Client: The target is a bacterial CRISPR-associated protein: MSTYEIKLVSDNILKISFAAPAQNDQIVKDVNNQLKQMIENGELLGGELLKVNGPASLPVAMVIAHHVGHLYQAIACFDPKLAKYVVSIAHGDKYSIGDLIS

The starting nanobody, numbered sequentially, is: QVQLVESGGGSVQPGESLRLSCQASGRDSDLNIMAWYRQAPGKQRELVARISKKGKINYGDSAWGRFTISRDNTRNTVYLQMTSLNVEDTAVYYCNGRIINWDEGPRIDPYWGRGTQVTVSS

This is the structural model for those sequences.
């Protein structure tokens, strides 16, 4: 039974959610394993931008950033209040940290 | 560091089959992910099929249940069995390989072959 759900949609949107109840120490182990397997299986191939949409605790967010932060030129996380993605990691010239993306 | 060489392309008639092979060689030629892409004249390169070391397979829309990818990890070789070929399958077929570097977070290094021509015509 997984404690966290991770799904890549549209090649560039990572949809995430909590699943079976667990403490963060168990959840981050599950997230780490799932992301490793997605990368090993070729489901996460990198690119220009990854949008991340869904709830995460700080420990979970850190594990996600560790796995995707160097695969994409930029990572943007959805903010429900802004109804926009906020660029949180940027390596190239196209996006800057803090940019809002629809 | 890694060289990919395709073989098995050629000309066939509609309805016939072909088997493509791609051999990886060089230092670190034990690729994490191997794939076939194709590019028809005037079109963009598209995924045909992808296979991981552990055998997880993803097919692109163009495969349509007619193509089968497989790999031989001991020979660092990936295959594409193509059946029921039609004119729309005419393209240059490219072997692709990816090495995953896990140090300090995952990075992916892609490698491409030169391609092999497949022509389907009556």
């Amino acid at each position: 039974m997984s404690t966290y759900e991770i799904k890549l949609v549209s090649d560039n949107i990572l949809k995430i959610s909590f699943a079976a109840p667990a403490q963060n120490d168990q959840i981050v182990k599950d997230v780490n394993n799932q992301l490793k397997q997605m990368i090993e299986n070729g489901e996460l191939l990198g690119g220009e931008l990854l949008k991340v949409n869904g709830p995460a605790s700080l420990p979970v967010a850190m594990v996600i950033a560790h796995h995707v932060g160097h695969l994409y030129q930029a990572i943007a996380c959805f903010d429900p209040k802004l109804a926009k993605y906020v660029v949180s990691i940027a390596h190239g010239d196209k996006y800057s940290i803090g940019d809002l993306i629809s | 560091q890694v060289q990919l060489v395709e073989s098995g392309g050629g000309s066939v008639q509609p309805g016939e089959s072909l088997r493509l092979s791609c051999q990886a060689s060089g230092r670190d030629s034990d690729l994490n992910i191997m794939a076939w892409y194709r590019q028809a004249p005037g079109k963009q390169r598209e995924l045909v099929a992808r296979i991981s070391k552990k055998g997880k397979i993803n097919y692109g829309d163009s495969a349509w249940g007619r193509f089968t990818i497989s790999r031989d990890n001991t020979r660092n070789t990936v295959y594409l069995q193509m059946t029921s070929l039609n004119v729309e399958d005419t393209a240059v077929y490219y072997c692709n390989g990816r090495i995953i570097n896990w140090d300090e977070g995952p990075r992916i290094d892609p490698y491409w072959g030169r391609g092999t021509q497949v022509t389907v015509s009556s």

Consultant: Every structure and binding outcome here is a computational prediction rather than a measurement.

Client: How does the nanobody mutant Arg50Trp/Gly105Thr/Pro106Thr/Arg107Phe fare?

Consultant: Computed binding goes down sharply. Originally, binder Arg50 hydrogen-bonds to the target's Gly42 backbone, while Pro106 and Arg107 in CDR3 rest against target Ile39, His66, His67 and His70. The mutant cannot be placed reliably, so its contacts are unknown.

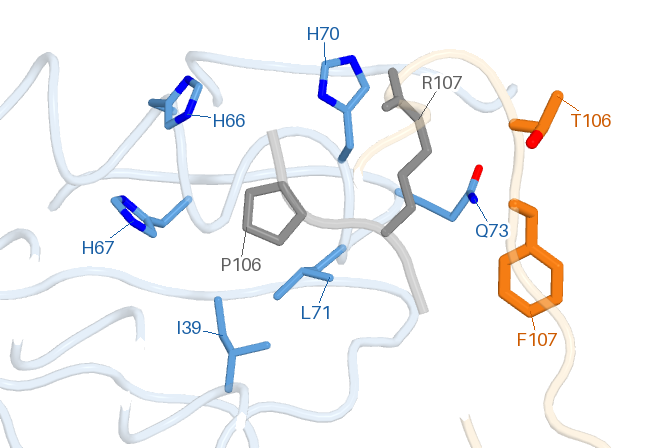
Arg107Phe/Pro106Thr overlaid on the earlier pose, with old side chains gray, new ones orange, and target residues including Ile39, His67 and His70 blue. The close-ups each come from a single predicted structure, whose polar contacts are dashed; only those that persist from model to model count as bonds in the text.

Client: What about Lys56Val/Arg98Tyr/Ile108Leu?

Consultant: Predicted affinity is higher, and this becomes the working design. The new side chains keep their target partners: Val56 meets Asn41, Tyr98 meets Leu45, and Leu108 meets Leu45 and Leu71. Binder Glu104 gains a backbone hydrogen bond to target His70. An aromatic ring may suit the leucine surface better than charged arginine, but no mutation is isolated.

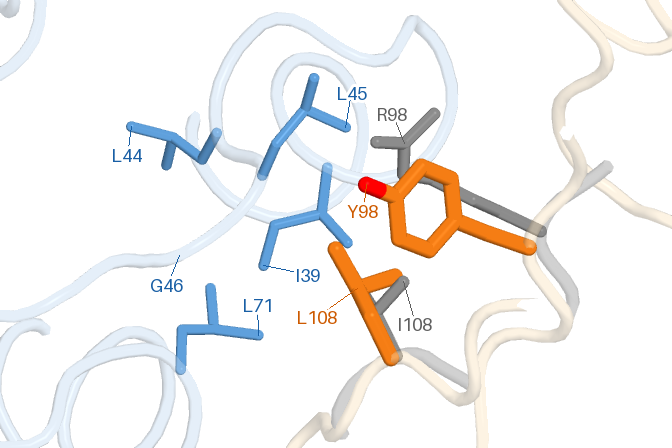
Ile108Leu/Arg98Tyr beside target Ile39, Leu45 and Leu71.

Client: And Tyr98His/Pro106Gly?

Consultant: It scores far below the working design, with no dependable binding geometry. Histidine puts a more polar ring where tyrosine meets target Leu45, and glycine removes the proline ring lying against target Ile39 and His67, possibly loosening CDR3.

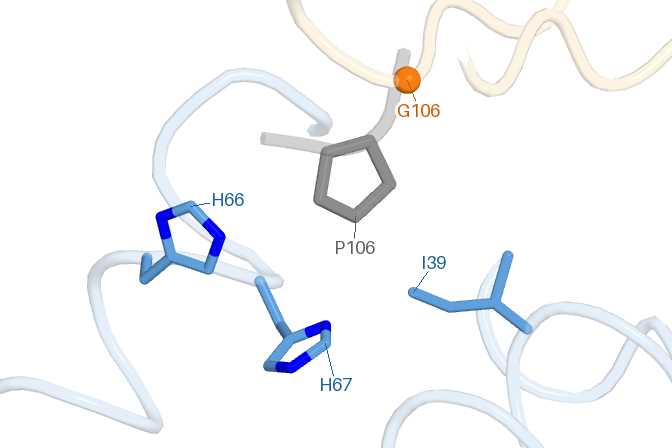
Pro106Gly beside target Ile39, His66 and His67.

Client: What happens with Ile33Leu/Ser52Asn/Ile100Thr/Arg107Leu?

Consultant: Predicted affinity is much lower, and the mutant's placement is uncertain. Threonine offers less hydrophobic surface to target Ile39, and leucine cannot reproduce binder Arg107's hydrogen bond to target His70. Either might contribute.

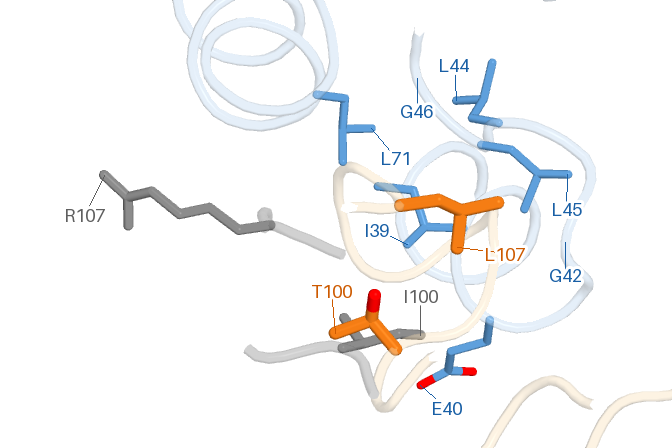
Arg107Leu/Ile100Thr overlaid on the earlier pose, near target Ile39, Glu40 and Leu71.

Client: How does Glu104Arg/Pro110Glu compare?

Consultant: Computed binding goes up, and both mutations are carried forward. The contacts don't explain why: the backbone hydrogen bond from binder 104 to target His70 gives way to glancing contact with His66 and His70, and binder 110 has no lasting target contact before or after.

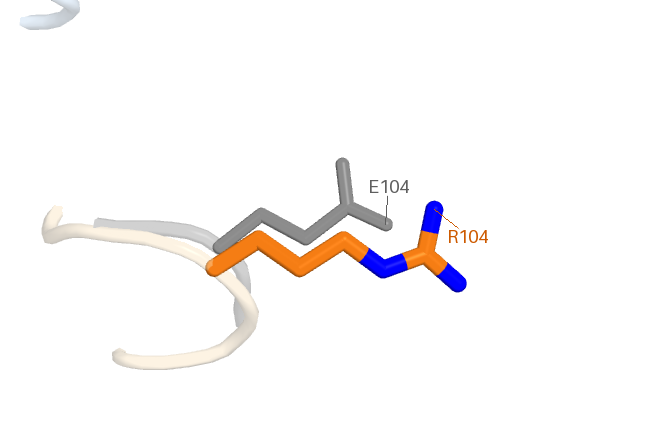
Glu104Arg, with no target residue close enough to draw.

Client: What does Ile33Ser/Tyr98Asn/Gly105Arg do?

Consultant: Computed binding goes down steeply. The smaller, polar Ser33 and Asn98 lose hold of target Gly42 and Leu45, and binder Leu108 also leaves Leu45. The new Arg105 hydrogen-bonds to target His70, apparently too little to replace that packing.

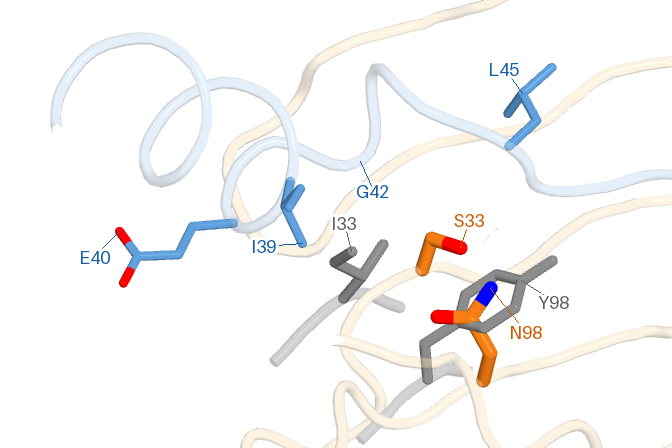
Ile33Ser/Tyr98Asn beside target Gly42 and Leu45.

Client: And Val56Lys/Tyr98Arg/Leu108Ile?

Consultant: Restoring these starting residues gives lower predicted affinity. Lys56 and Arg98 still reach target Asn41 and Leu45, but Ile108 keeps only target Leu71 and loses Leu45. This supports the valine, tyrosine and leucine as a set.

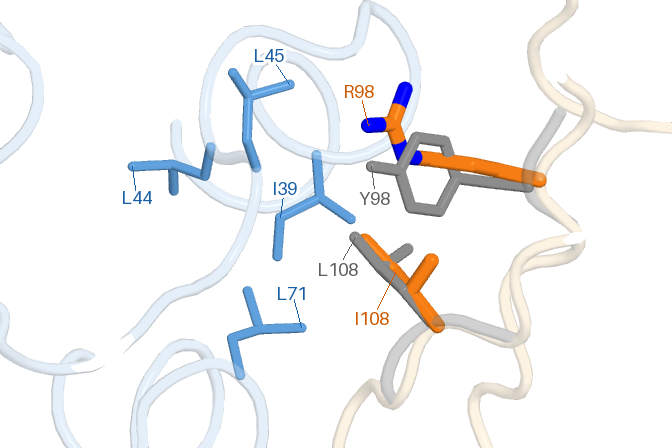
Leu108Ile/Tyr98Arg beside target Leu45 and Leu71.

Client: What about Asn32Glu/Ile33Phe?

Consultant: The pair scores far below the working design. Binder 32 still only grazes target Glu40. Phe33 extends its contact from target Gly42 to Glu40 and Asn41, but binder Ser52 and Val56 lose Asn41, and Tyr98 loses target Leu45. The bulky ring may push its neighbors off the target.

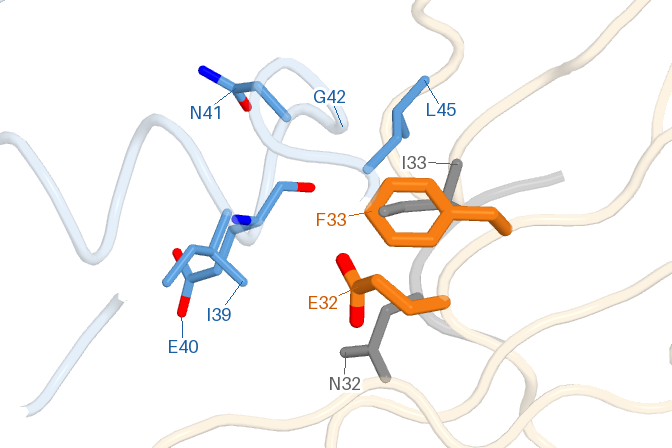
Ile33Phe/Asn32Glu beside target Glu40, Asn41 and Gly42.

Client: How does Ile33Phe/Arg50Tyr/Gly105Asn do?

Consultant: Predicted affinity is far lower, and no convincing complex emerges. Aromatic rings replace the side chains touching target Gly42 and Leu45, and might crowd that loop.

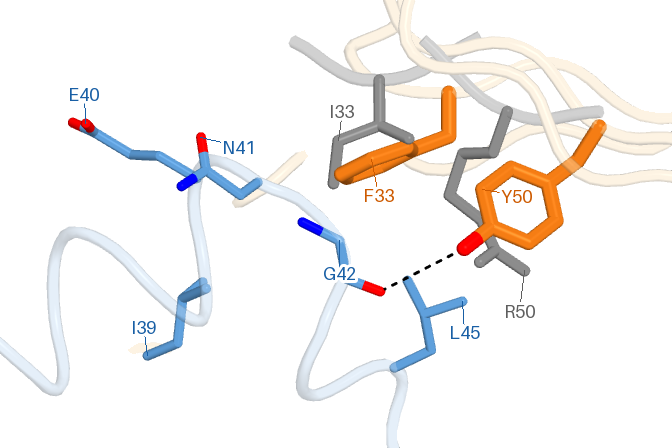
Ile33Phe/Arg50Tyr beside target Asn41, Gly42 and Leu45.

Client: And Tyr98Phe/Pro106Thr/Arg107Gly/Leu108Ile?

Consultant: Computed binding goes down a long way, leaving no trustworthy pose. The mutations facing the target's leucines are conservative, but the others remove the proline against target Ile39 and His67 and the side chain against His70. Their separate costs are unknown.

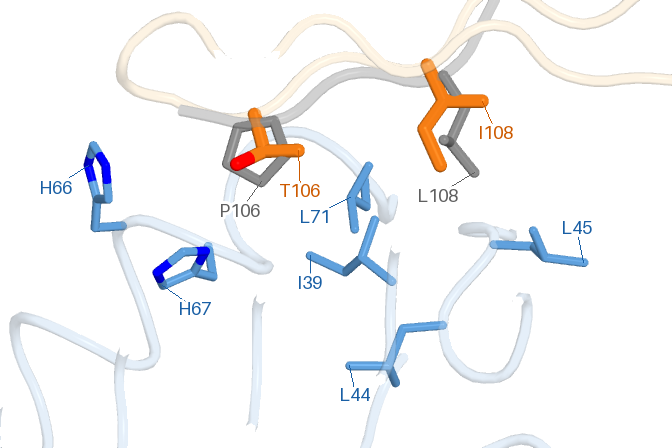
Pro106Thr/Leu108Ile beside target Ile39, Leu45, His67 and Leu71.

Client: What comes of Ile33Leu/Ile100Leu/Arg107Met/Leu108Arg?

Consultant: It scores far below the working design. Yet all four positions keep their packing partners, and Arg108 adds hydrogen bonds to the target backbone at Ile39, Leu44 and Leu45. Burying a charge among leucines may cost more than those bonds return. Binder Trp102 also loses target Glu40.

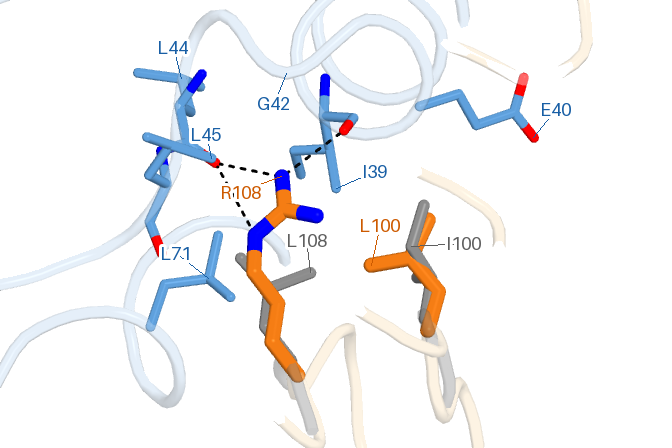
Leu108Arg/Ile100Leu beside target Ile39, Leu44, Leu45 and Leu71.

Client: What about Ser29Gly/Asp30Asn/Asn32Asp/Asn58Lys?

Consultant: This mutant scores above the working design and replaces it. Binder 32 still just brushes target Glu40, and the other three make no persistent contact before or after. Elsewhere, binder Arg50 regains its hydrogen bond to the target's Gly42 backbone, while Ile100 loses target Glu40. The benefit may be indirect, perhaps through loop shape.

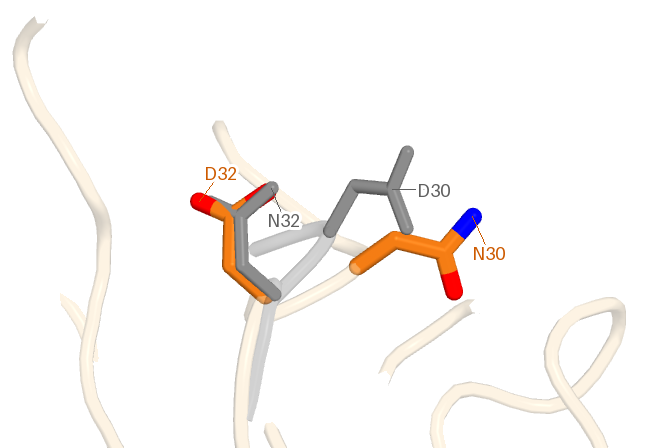
Asn32Asp/Asp30Asn, with no target residue close enough to draw.

Client: How does Val56Leu/Arg104Ser/Pro106Gln fare?

Consultant: Predicted affinity is much lower, with no reliable pose to inspect. Leucine adds bulk beside target Asn41, serine replaces a marginal contact, and flexible, polar glutamine may substitute poorly for proline against target Ile39 and His67.

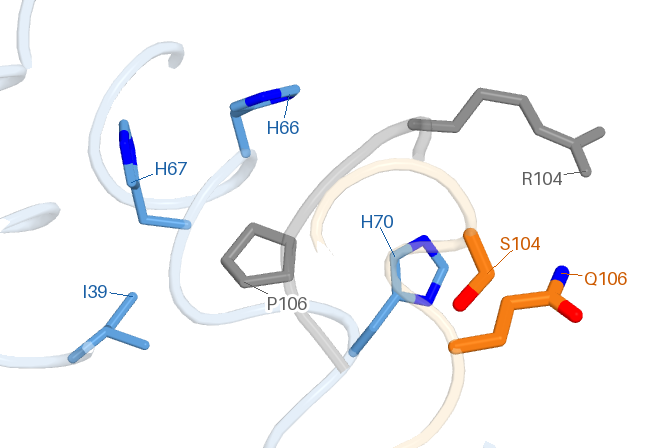
Pro106Gln/Arg104Ser overlaid on the earlier pose, near target Ile39, His66, His67 and His70.

Client: And Gly29Ser/Val56Lys/Leu108Ile/Asp109Ser?

Consultant: Computed binding goes down, though the contacts show no clear cause. Lys56 still meets target Asn41, Ile108 meets target Leu45 and Leu71, and binder 29 and 109 remain without steady partners.

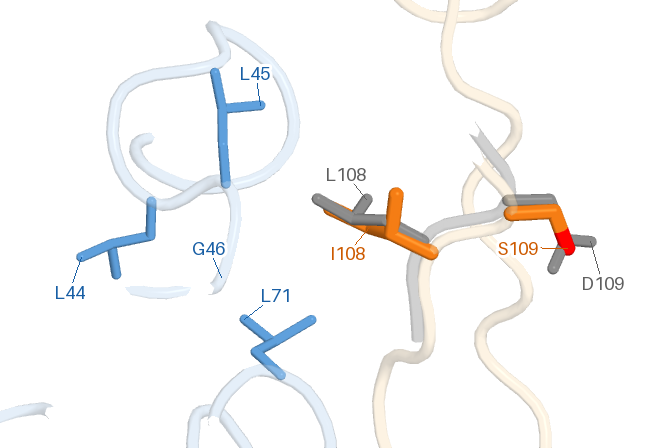
Leu108Ile/Asp109Ser beside target Leu45 and Leu71.

Client: What does Ile33Val/Ser52Lys/Arg104Ser/Gly105Pro do?

Consultant: It scores far below the working design and cannot be positioned with confidence. Lysine may be too long for serine's place against target Asn41, and proline may forbid a backbone turn that glycine allows near target His66.

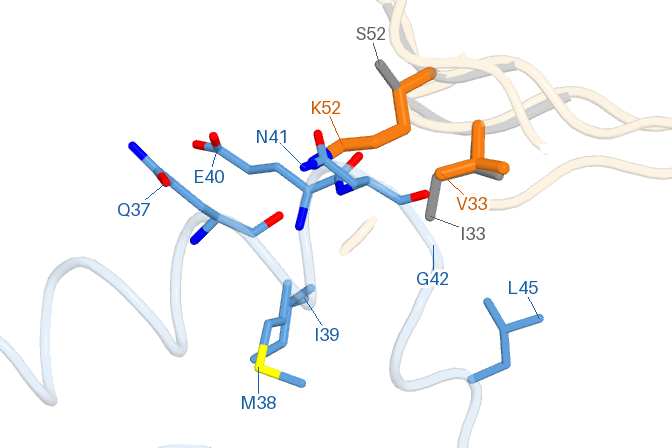
Ser52Lys/Ile33Val overlaid on the earlier pose, near target Glu40, Asn41 and Gly42.

Client: What about Ile33Val/Ile100Val/Arg107Phe?

Consultant: Predicted affinity is lower. Val33 trades target Glu40 and Gly42 for Asn41, Val100 touches target Glu40 as well as Ile39, and Phe107 stays on target His70. New hydrogen bonds join binder Ser52 to target Asn41, and binder Tyr98 to the target's Ile39 and Gly42 backbone. Despite these, the shorter valines may fit less snugly.

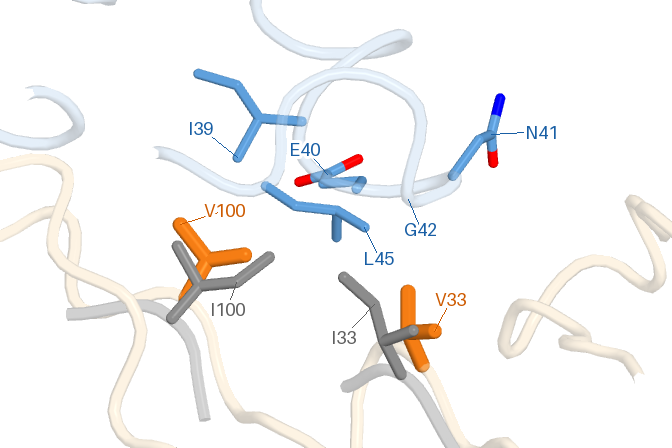
Ile33Val/Ile100Val beside target Ile39, Glu40, Asn41 and Gly42.

Client: And Pro106Tyr/Arg107Leu?

Consultant: Computed binding goes down sharply. Tyr106 keeps target Ile39 and His67 and adds a hydrogen bond to His67, but Leu107 hardly reaches target His70. Losing that packing, proline's rigidity, or both may outweigh the new bond.

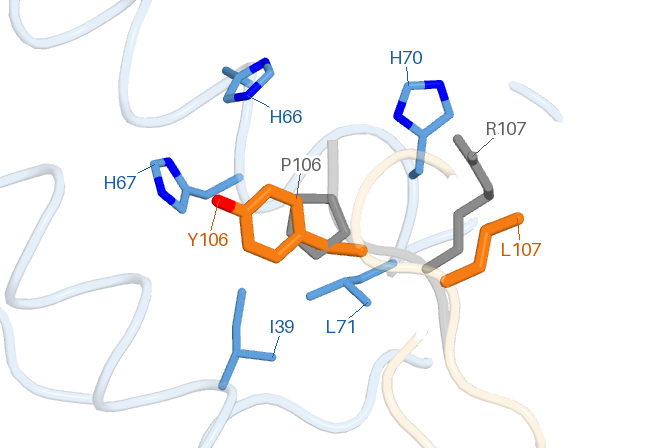
Pro106Tyr/Arg107Leu beside target Ile39, His67 and His70.

Client: Which design comes out best overall?

Consultant: The one carrying Lys56Val/Arg98Tyr/Ile108Leu, Glu104Arg/Pro110Glu and Ser29Gly/Asp30Asn/Asn32Asp/Asn58Lys. Its predicted affinity is far higher than the starting nanobody's, and its interface is confidently modelled.

Its sequence is: QVQLVESGGGSVQPGESLRLSCQASGRDGNLDIMAWYRQAPGKQRELVARISKKGVIKYGDSAWGRFTISRDNTRNTVYLQMTSLNVEDTAVYYCNGYIINWDRGPRLDEYWGRGTQVTVSS

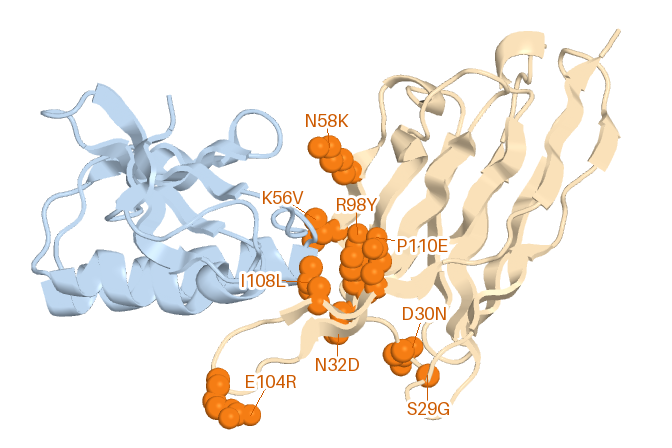
The whole final complex, with the target pale blue, the binder pale orange, and side chains that differ from the start as orange spheres.

Client: So what does this target want from a binder?

Consultant: The predictions favor hydrophobic cover for target Ile39, Leu45 and Leu71. Binder Tyr98 and Leu108 cover the leucines, while Ile100, Trp102 and Pro106 gather around target Ile39. Trp102 also spans target Lys36 and Glu40, though no mutant tests it. Along the target's histidine-bearing helix, they favor flexible Gly105, rigid Pro106 against target His67, and long Arg107 against target His70.

Around target Asn41 and Gly42, they favor a binder with medium-sized, branched Ile33, compact Ser52 and Val56, and Arg50 to donate a hydrogen bond to the target backbone.

They disfavor aromatic bulk at binder 33 or 50, small polar residues at 33 or 98, charge at 108, and replacing Pro106. These preferences are inferred from combined mutations, so none is established alone. Extra hydrogen bonds repeatedly accompany lower predicted affinity, so the predictions favor preserving close packing over adding polar contacts.